# Side-chain swaps in a nanobody against bacterial dihydrofolate reductase

The nanobody covered a patch of helices and loops on bacterial dihydrofolate reductase, where leucines and aromatic rings lie among positively charged lysines and arginines.

Target sequence: MKLILIAAVSKNGVIGKADALPWYIPEDLKHFKQMTTGKACLMGKRTFDSIMNRLKKPLPERESIVVSRQTDWQPPEGVKVFHSLEEALKYLEHHKEVMVIGGGQVYSQTIDKADKLILTEVHKEIDGDVLFPKFDKSLWNEVFREDHPEFSFVEYEKNEQ

Starting nanobody: EVQLVESGGGLVQPGGSLRLSCAASGFLFDDYDMSWVRQAPGKGLEWVATIDRYEGYPYYVDSVKGRFTISRDNAKKSLYLQMNSLRAEDTAVYYCARVPKGLTYLPKPGDFDHRGQGTLVTVSS

A model of the two together, with the target as the first chain:
């Protein structure tokens, strides 16, 4: 199983919020859809709720895997719920690729286990209180970069040790 | 040809709610970001909200944040605006508008390439 974190991250480390993005970058939303379509998407409950609020349904053409400690929540049909990250990863162990799509706590809990980071580096400093976890770039190889005036698409793969 | 037809406007008391709908035809609805704009009596057009075509992320003018919810249903080729906690200053003709491709900023009222004929919302005692 290849564990991949995908996120848009500001110059000062702020990730997008579930209710609204602090930037308007249509190319990033296209990129997110392209990178995640057809895959299992691991997320926290707050991220899932934001998706339901804006789309009135789970992400299309993606398997929704939600981690929530709430034991009395009934997910929509077709959505898998696990009450710990460990249980979710056990279920996912035979998947080829798993996309971690947020939020901040799920990113923090998974980054040390991740094989790849797919980041959109937004070229602005943004006010916000949810940060992408700090990671030691010396442990990662940059394997792709596409620069644009307001953002860059960047991919990092974990170094072989 | 592109058609955008709004509905759901009416008279409502302050604090009330309305749900606006927009039926789209004549284009690939899924390929476009969509917006609501409004025009209050005697005022210019004001951008209200935009929803993106890829993931359905919403953007709002500050005056409606927390009160209005934009959504879309691509299967029904429809755009919606749920308006809660309405105020007298929300009185306006509301227009469904298509965002042209290639914008790198939130649309301004003059940027839209197609707009419907509008639906009137009146918030009054």
């Amino acid at each position: 199983m290849k564990l991949i974190l995908i996120a848009a991250v500001s110059k000062n480390g702020v990730i997008g919020k579930a209710d609204a993005l602090p930037w308007y970058i249509p190319e990033d939303l296209k990129h997110f859809k392209q990178m995640t379509t057809g895959k299992a998407c691991l997320m926290g409950k707050r991220t899932f709720d934001s998706i339901m609020n804006r789309l009135k349904k789970p992400l299309p053409e993606r398997e929704s895997i939600v981690v929530s400690r709430q034991t009395d929540w009934q997910p929509p049909e077709g959505v898998k719920v696990f009450h710990s990250l460990e249980e979710a990863l056990k279920y996912l162990e035979h998947h080829k690729e798993v996309m971690v799509i947020g939020g901040g706590q799920v990113y923090s809990q998974t980054i040390d286990k991740a094989d790849k980071l797919i980041l959109t580096e937004v070229h602005k400093e943004i006010d916000g209180d949810v940060l992408f976890p700090k990671f030691d770039k010396s442990l990662w190889n940059e394997v792709f970069r596409e620069d644009h005036p307001e953002f860059s698409f960047v991919e990092y793969e974990k170094n072989e040790q | 040809e592109v058609q955008l037809v709004e509905s759901g406007g009416g008279l409502v008391q302050p604090g009330g709610s309305l749900r606006l709908s927009c039926a789209a035809s004549g284009f690939l609805f899924d390929d476009y970001d969509m917006s609501w704009v409004r025009q209050a009596p005697g005022k210019g057009l004001e951008w209200v909200a935009t929803i993106d075509r890829y993931e359905g992320y919403p953007y709002y003018v500050d005056s409606v944040k927390g009160r209005f919810t934009i959504s879309r249903d691509n299967a029904k080729k429809s755009l919606y605006l749920q308006m809660n906690s309405l105020r007298a200053e929300d009185t306006a003709v509301y227009y469904c508008a298509r965002v042209p491709k290639g914008l790198t900023y939130l649309p301004k009222p003059g940027d839209f390439d197609h707009r419907g004929q509008g639906t009137l919302v009146t918030v009054s005692s």

All structures and outcomes here were computed, and none was tested at the bench. Numbering runs sequentially along each chain, with no antibody scheme. Each variant was made from and compared with the baseline, the best design up to that point.

## Tyr57Asn

Tyr57Asn, in CDR2, was predicted to be harmful. The tyrosine had rested against the target's Leu21, Leu29 and Arg54, and with asparagine the nanobody could not be placed reliably. A small polar amide probably cannot cover those leucines as a ring does.

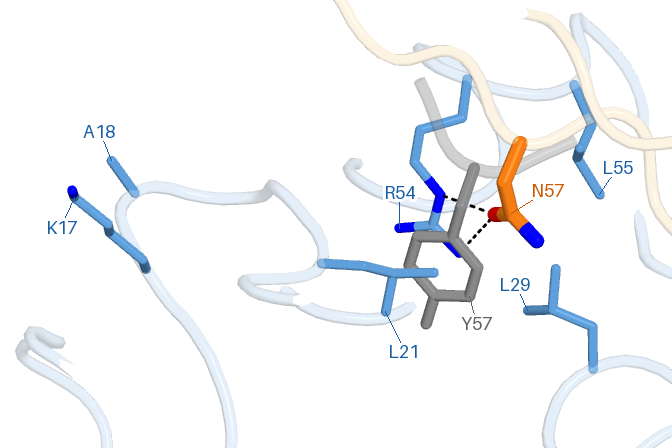
Tyr57Asn, with the old side chain gray, the new one orange, and target residues including Leu21, Leu29 and Arg54 blue. The close-ups each come from a single predicted structure, whose polar contacts are dashed; the text follows the consensus of the predictions, so the two can differ.

## Tyr105Met

The CDR3 swap Tyr105Met left predicted binding about the same and was not kept. Both side chains only grazed the target's Tyr24, so little seemed to be at stake.

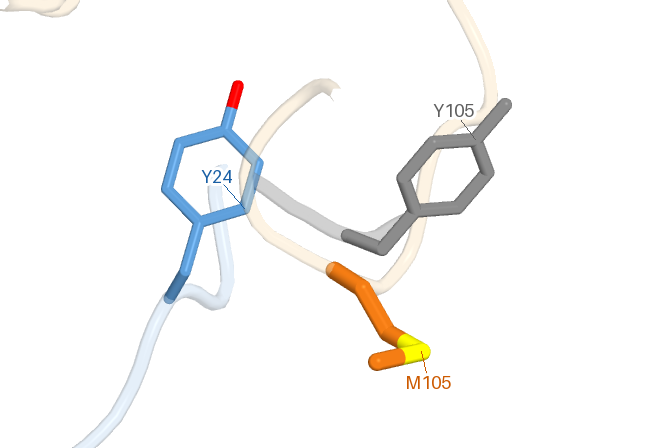
Tyr105Met beside the target's Tyr24.

## Asp52Trp and Tyr57Asp

With Asp52Trp and Tyr57Asp in CDR2, the modelled interaction got much weaker. Both original residues had touched the target's Leu29, and no dependable binding mode remained. Added bulk at 52 or a charge beside the leucines could be responsible.

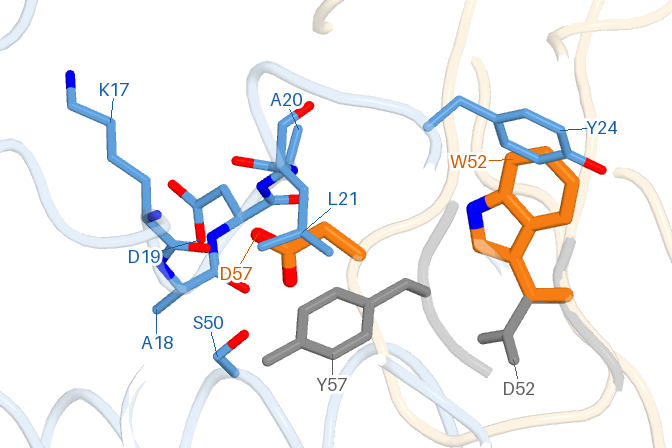
Asp52Trp and Tyr57Asp laid onto the baseline pose, near target residues including Leu21 and Tyr24.

## Pro58Thr

Pro58Thr, in CDR2, was predicted to be harmless but no improvement, so the baseline stayed. Proline had leaned on the target's Arg54, while threonine made no lasting contact, suggesting that this packing was dispensable.

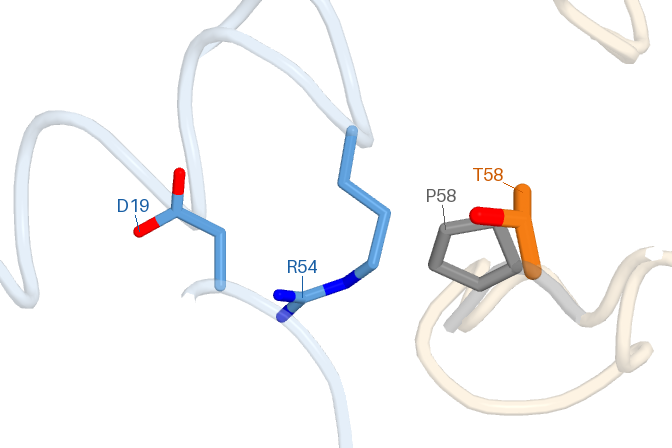
Pro58Thr with the target's Asp19 and Arg54.

## Glu55Tyr, Gly56Ser, Tyr59Met and Thr104Tyr

The variant combining Glu55Tyr, Gly56Ser and Tyr59Met in CDR2 with Thr104Tyr in CDR3 was expected to be a far weaker binder. Glu55 had formed a salt bridge with the target's Arg62, Tyr59 had lain against its Tyr24, and the other positions had been marginal. No convincing complex emerged. Losing the charge pair is one plausible cause among several.

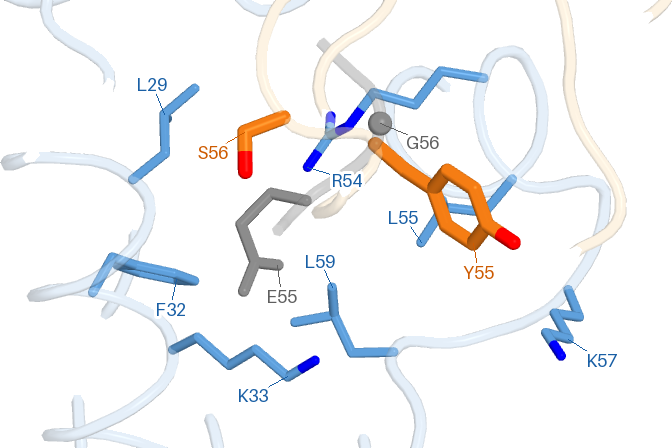
Glu55Tyr and Gly56Ser laid onto the baseline pose, near the target's Phe32, Lys33, Arg54 and Leu55.

## Pro58Gly and Tyr105Arg

Pairing Pro58Gly with Tyr105Arg was expected to enhance affinity, and both entered the baseline. The Gly58 backbone hydrogen-bonded to the target's Arg54, including its main chain, while Arg105 still only brushed target Tyr24. Nearby, the binder's Tyr54 reached target Pro26, Tyr57 reached target Leu55, and Glu55 traded target Phe32 for Leu29. Glycine may have allowed a backbone shape that proline and threonine disfavor, though neither swap was tested alone.

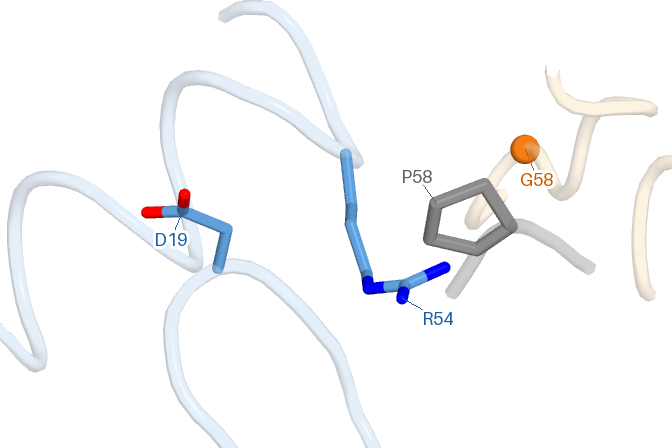
Pro58Gly with the target's Asp19 and Arg54.

## Asp33Ser

With Asp33Ser in CDR1, the nanobody was predicted to bind far worse. Aspartate had hydrogen-bonded to the target's Tyr24, and the variant had no trustworthy placement. Perhaps the shorter, neutral serine could not hold that bond in these surroundings.

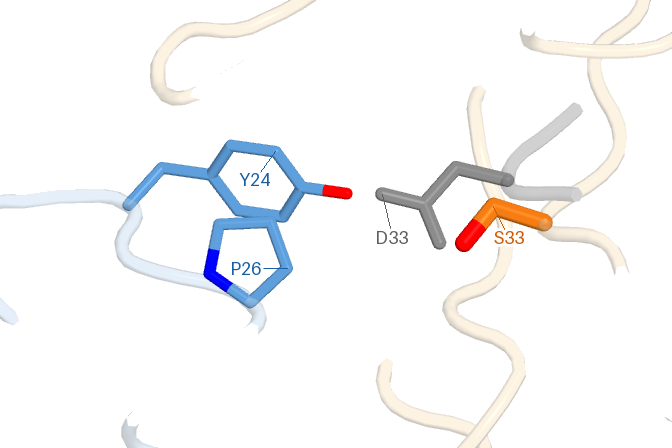
Asp33Ser near the target's Tyr24 and Pro26.

## Thr50Ser and Tyr57Asn

The CDR2 swaps Thr50Ser and Tyr57Asn weakened the modelled interaction. Serine, lacking threonine's methyl, let go of the target's Tyr24. Asn57 hydrogen-bonded to target Arg54 but gave up Leu21 and Leu29, while the binder's Gly58 and Tyr59 lost some hold on Arg54. The new polar bond apparently did not repay those losses.

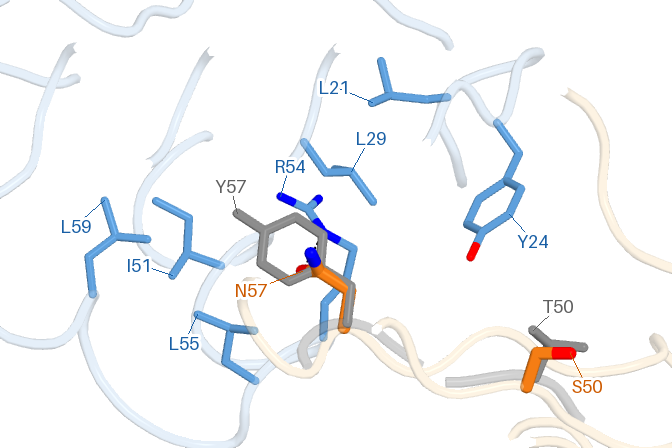
Thr50Ser and Tyr57Asn among target residues including Leu21, Tyr24, Leu29 and Arg54.

## Asp33Phe and Tyr54Val

Asp33Phe together with Tyr54Val in CDR2 was predicted to be very harmful. Phenylalanine cannot make aspartate's hydrogen bond to the target's Tyr24, and valine lacks the ring that had covered its Pro26, Leu29 and Lys30. Either loss might explain why the nanobody's position became uncertain.

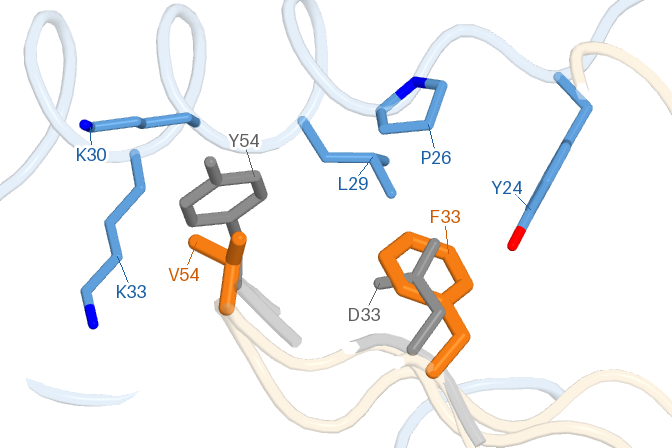
Asp33Phe and Tyr54Val near the target's Tyr24, Pro26, Leu29 and Lys30.

## Asp33Ser, Tyr54His, Tyr57Phe and Lys101Pro

A variant carrying Asp33Ser, Tyr54His, Tyr57Phe and the CDR3 swap Lys101Pro was predicted to bind better and became the baseline. Ser33 retained the hydrogen bond to the target's Tyr24, and His54 preserved tyrosine's contacts. Phe57 exchanged target Leu21 for Leu59, a nonpolar setting that should suit a ring without a hydroxyl.

Neither residue at 101 steadily touched the target, but proline may have reshaped CDR3, since Arg105 gained a main-chain hydrogen bond to target Tyr24. No single swap can take the credit, and serine's effect evidently depended on its company.

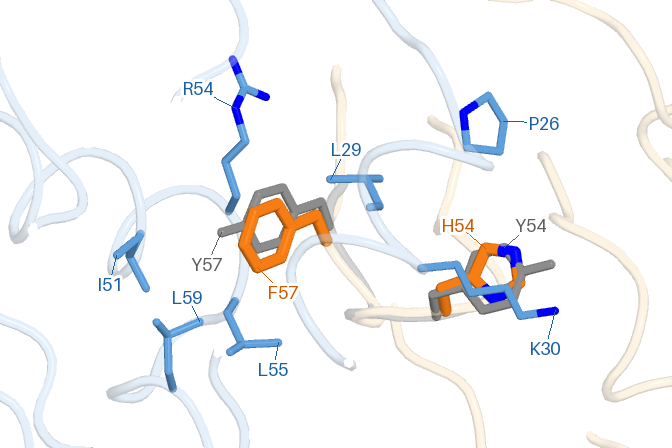
Tyr54His and Tyr57Phe against target residues including Pro26, Leu29, Leu55 and Leu59.

## Glu55Asp

Glu55Asp was expected to reduce affinity sharply. Glutamate had stretched along the target's Leu29 and Lys33 to pair with Arg62, whereas aspartate gave no credible complex. The charge was unchanged, so reach probably mattered.

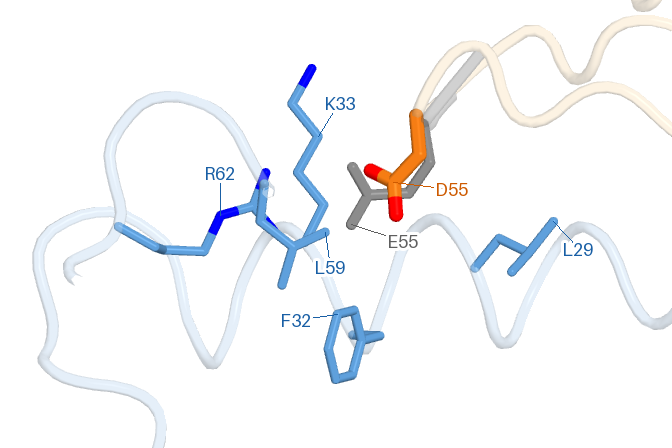
Glu55Asp with the target's Leu29, Lys33 and Arg62.

## Arg53Pro

After Arg53Pro in CDR2, the modelled interaction got much stronger, and the swap was carried forward. Arginine had skimmed the target's Pro26 and Glu27, and proline skimmed only Pro26, so direct contacts explain little. The binder's Ser33, Thr50 and Asp52 all gained packing against target Tyr24, although His54 left target Leu29 and Thr104 lost a hydrogen bond to target Glu150. Proline may have stiffened the loop in a favorable shape.

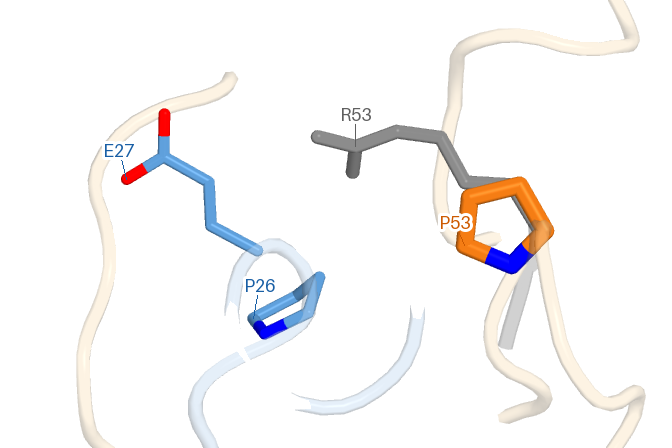
Arg53Pro beside the target's Pro26 and Glu27.

## Asp52Asn

Asp52Asn gave what was expected to be a much weaker binder. Aspartate had sat against the target's Tyr24 and Leu29, and asparagine left the docking unresolved. Their sizes are similar, so charge or hydrogen-bonding pattern may matter, though the contacts do not show how.

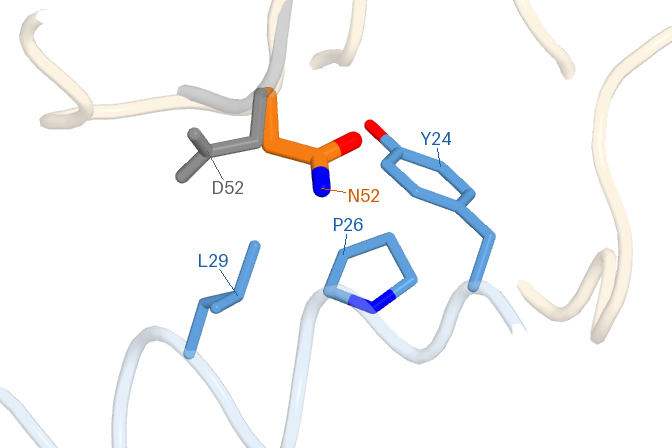
Asp52Asn laid onto the baseline pose, with the target's Tyr24, Pro26 and Leu29.

## Thr50Val, Glu55Leu, Leu103Val and Arg105Phe

Predicted binding was far worse with Thr50Val, Glu55Leu, Leu103Val and Arg105Phe. Val50 and CDR3's Val103 kept their predecessors' contacts, and Phe105 added packing against the target's Lys124 and Ile126. Leu55 lay against target Leu29, Phe32 and Lys33 but could not pair with Arg62. That missing salt bridge is the likeliest cause, although the binder's Ser33, His54 and Tyr59 also lost packing.

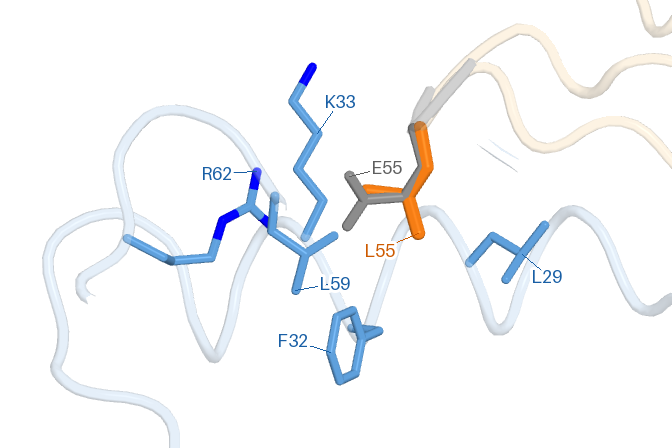
Glu55Leu with the target's Leu29, Phe32, Lys33 and Arg62.

## Ser33Asp

The reversal Ser33Asp was predicted to be harmful. Aspartate still hydrogen-bonded to the target's Tyr24 and also touched Pro26. However, the binder's His54 lost Pro26, and Thr104 traded its main-chain bond with Tyr24 for a hydrogen bond to target Glu150. The remodelled loops seemed to accommodate serine better.

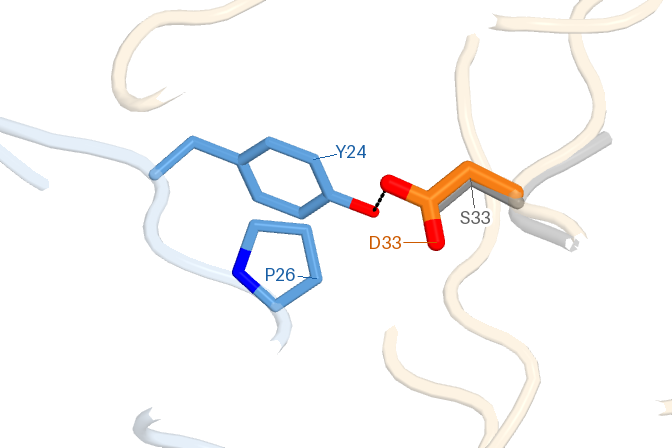
Ser33Asp near the target's Tyr24 and Pro26.

## Asp52Glu and Arg105Gln

Together, Asp52Glu and Arg105Gln were expected to reduce affinity. The longer Glu52 shifted from the target's Tyr24 to Pro26 while keeping Leu29. Gln105 preserved its main-chain bond to Tyr24, but the binder's Thr104 lost its own and Ser33 lost packing there. A looser grip on that tyrosine may explain the result.

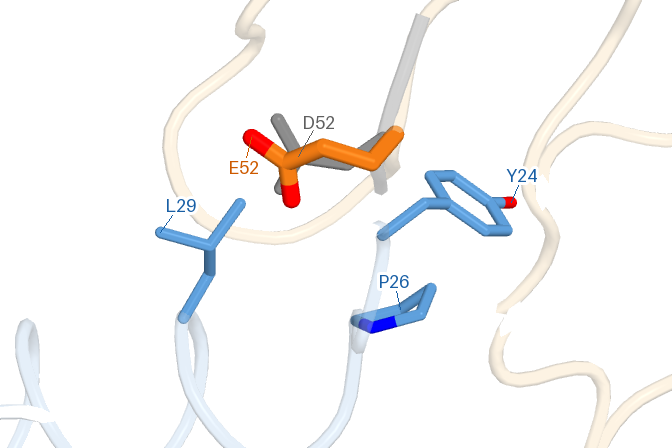
Asp52Glu with the target's Tyr24, Pro26 and Leu29.

## What this target wants from a binder

The best design was the Arg53Pro variant, which also carried Asp33Ser, Tyr54His, Tyr57Phe, Pro58Gly, Lys101Pro and Tyr105Arg. It was predicted to bind far better than the start, with a confidently modelled interface.

Final nanobody: EVQLVESGGGLVQPGGSLRLSCAASGFLFDDYSMSWVRQAPGKGLEWVATIDPHEGFGYYVDSVKGRFTISRDNAKKSLYLQMNSLRAEDTAVYYCARVPPGLTRLPKPGDFDHRGQGTLVTVSS

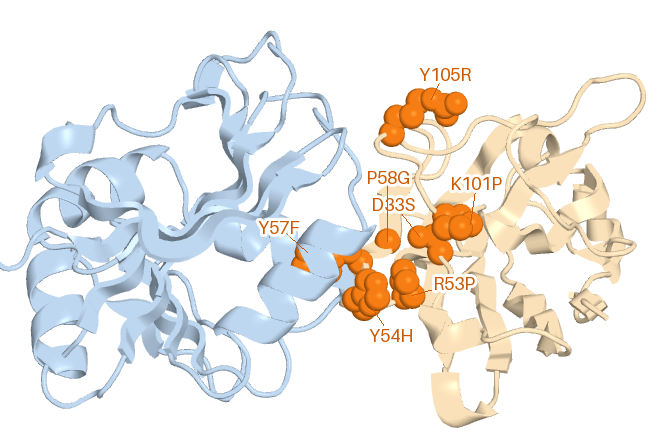
The final complex, with the target pale blue, the binder pale orange and the changed side chains as orange spheres.

The predictions favored surrounding the target's Tyr24 with a hydrogen bond from binder Ser33, packing from Thr50, Asp52, Tyr59 and Leu106, and main-chain bonds from positions 104 and 105. In CDR2 they favored aspartate at 52, proline at 53, a glutamate at 55 long enough to reach target Arg62, and an aromatic ring at 57 against the target's leucines. A ring at 54 and glycine at 58, bonded to target Arg54, also fitted, though their support came from combined swaps.

They argued against small polar residues at 57, shortening or neutralizing Glu55, and even conservative replacements of Asp52. Position 33 needed judging in context, with aspartate preferred before the surrounding loops changed and serine afterwards.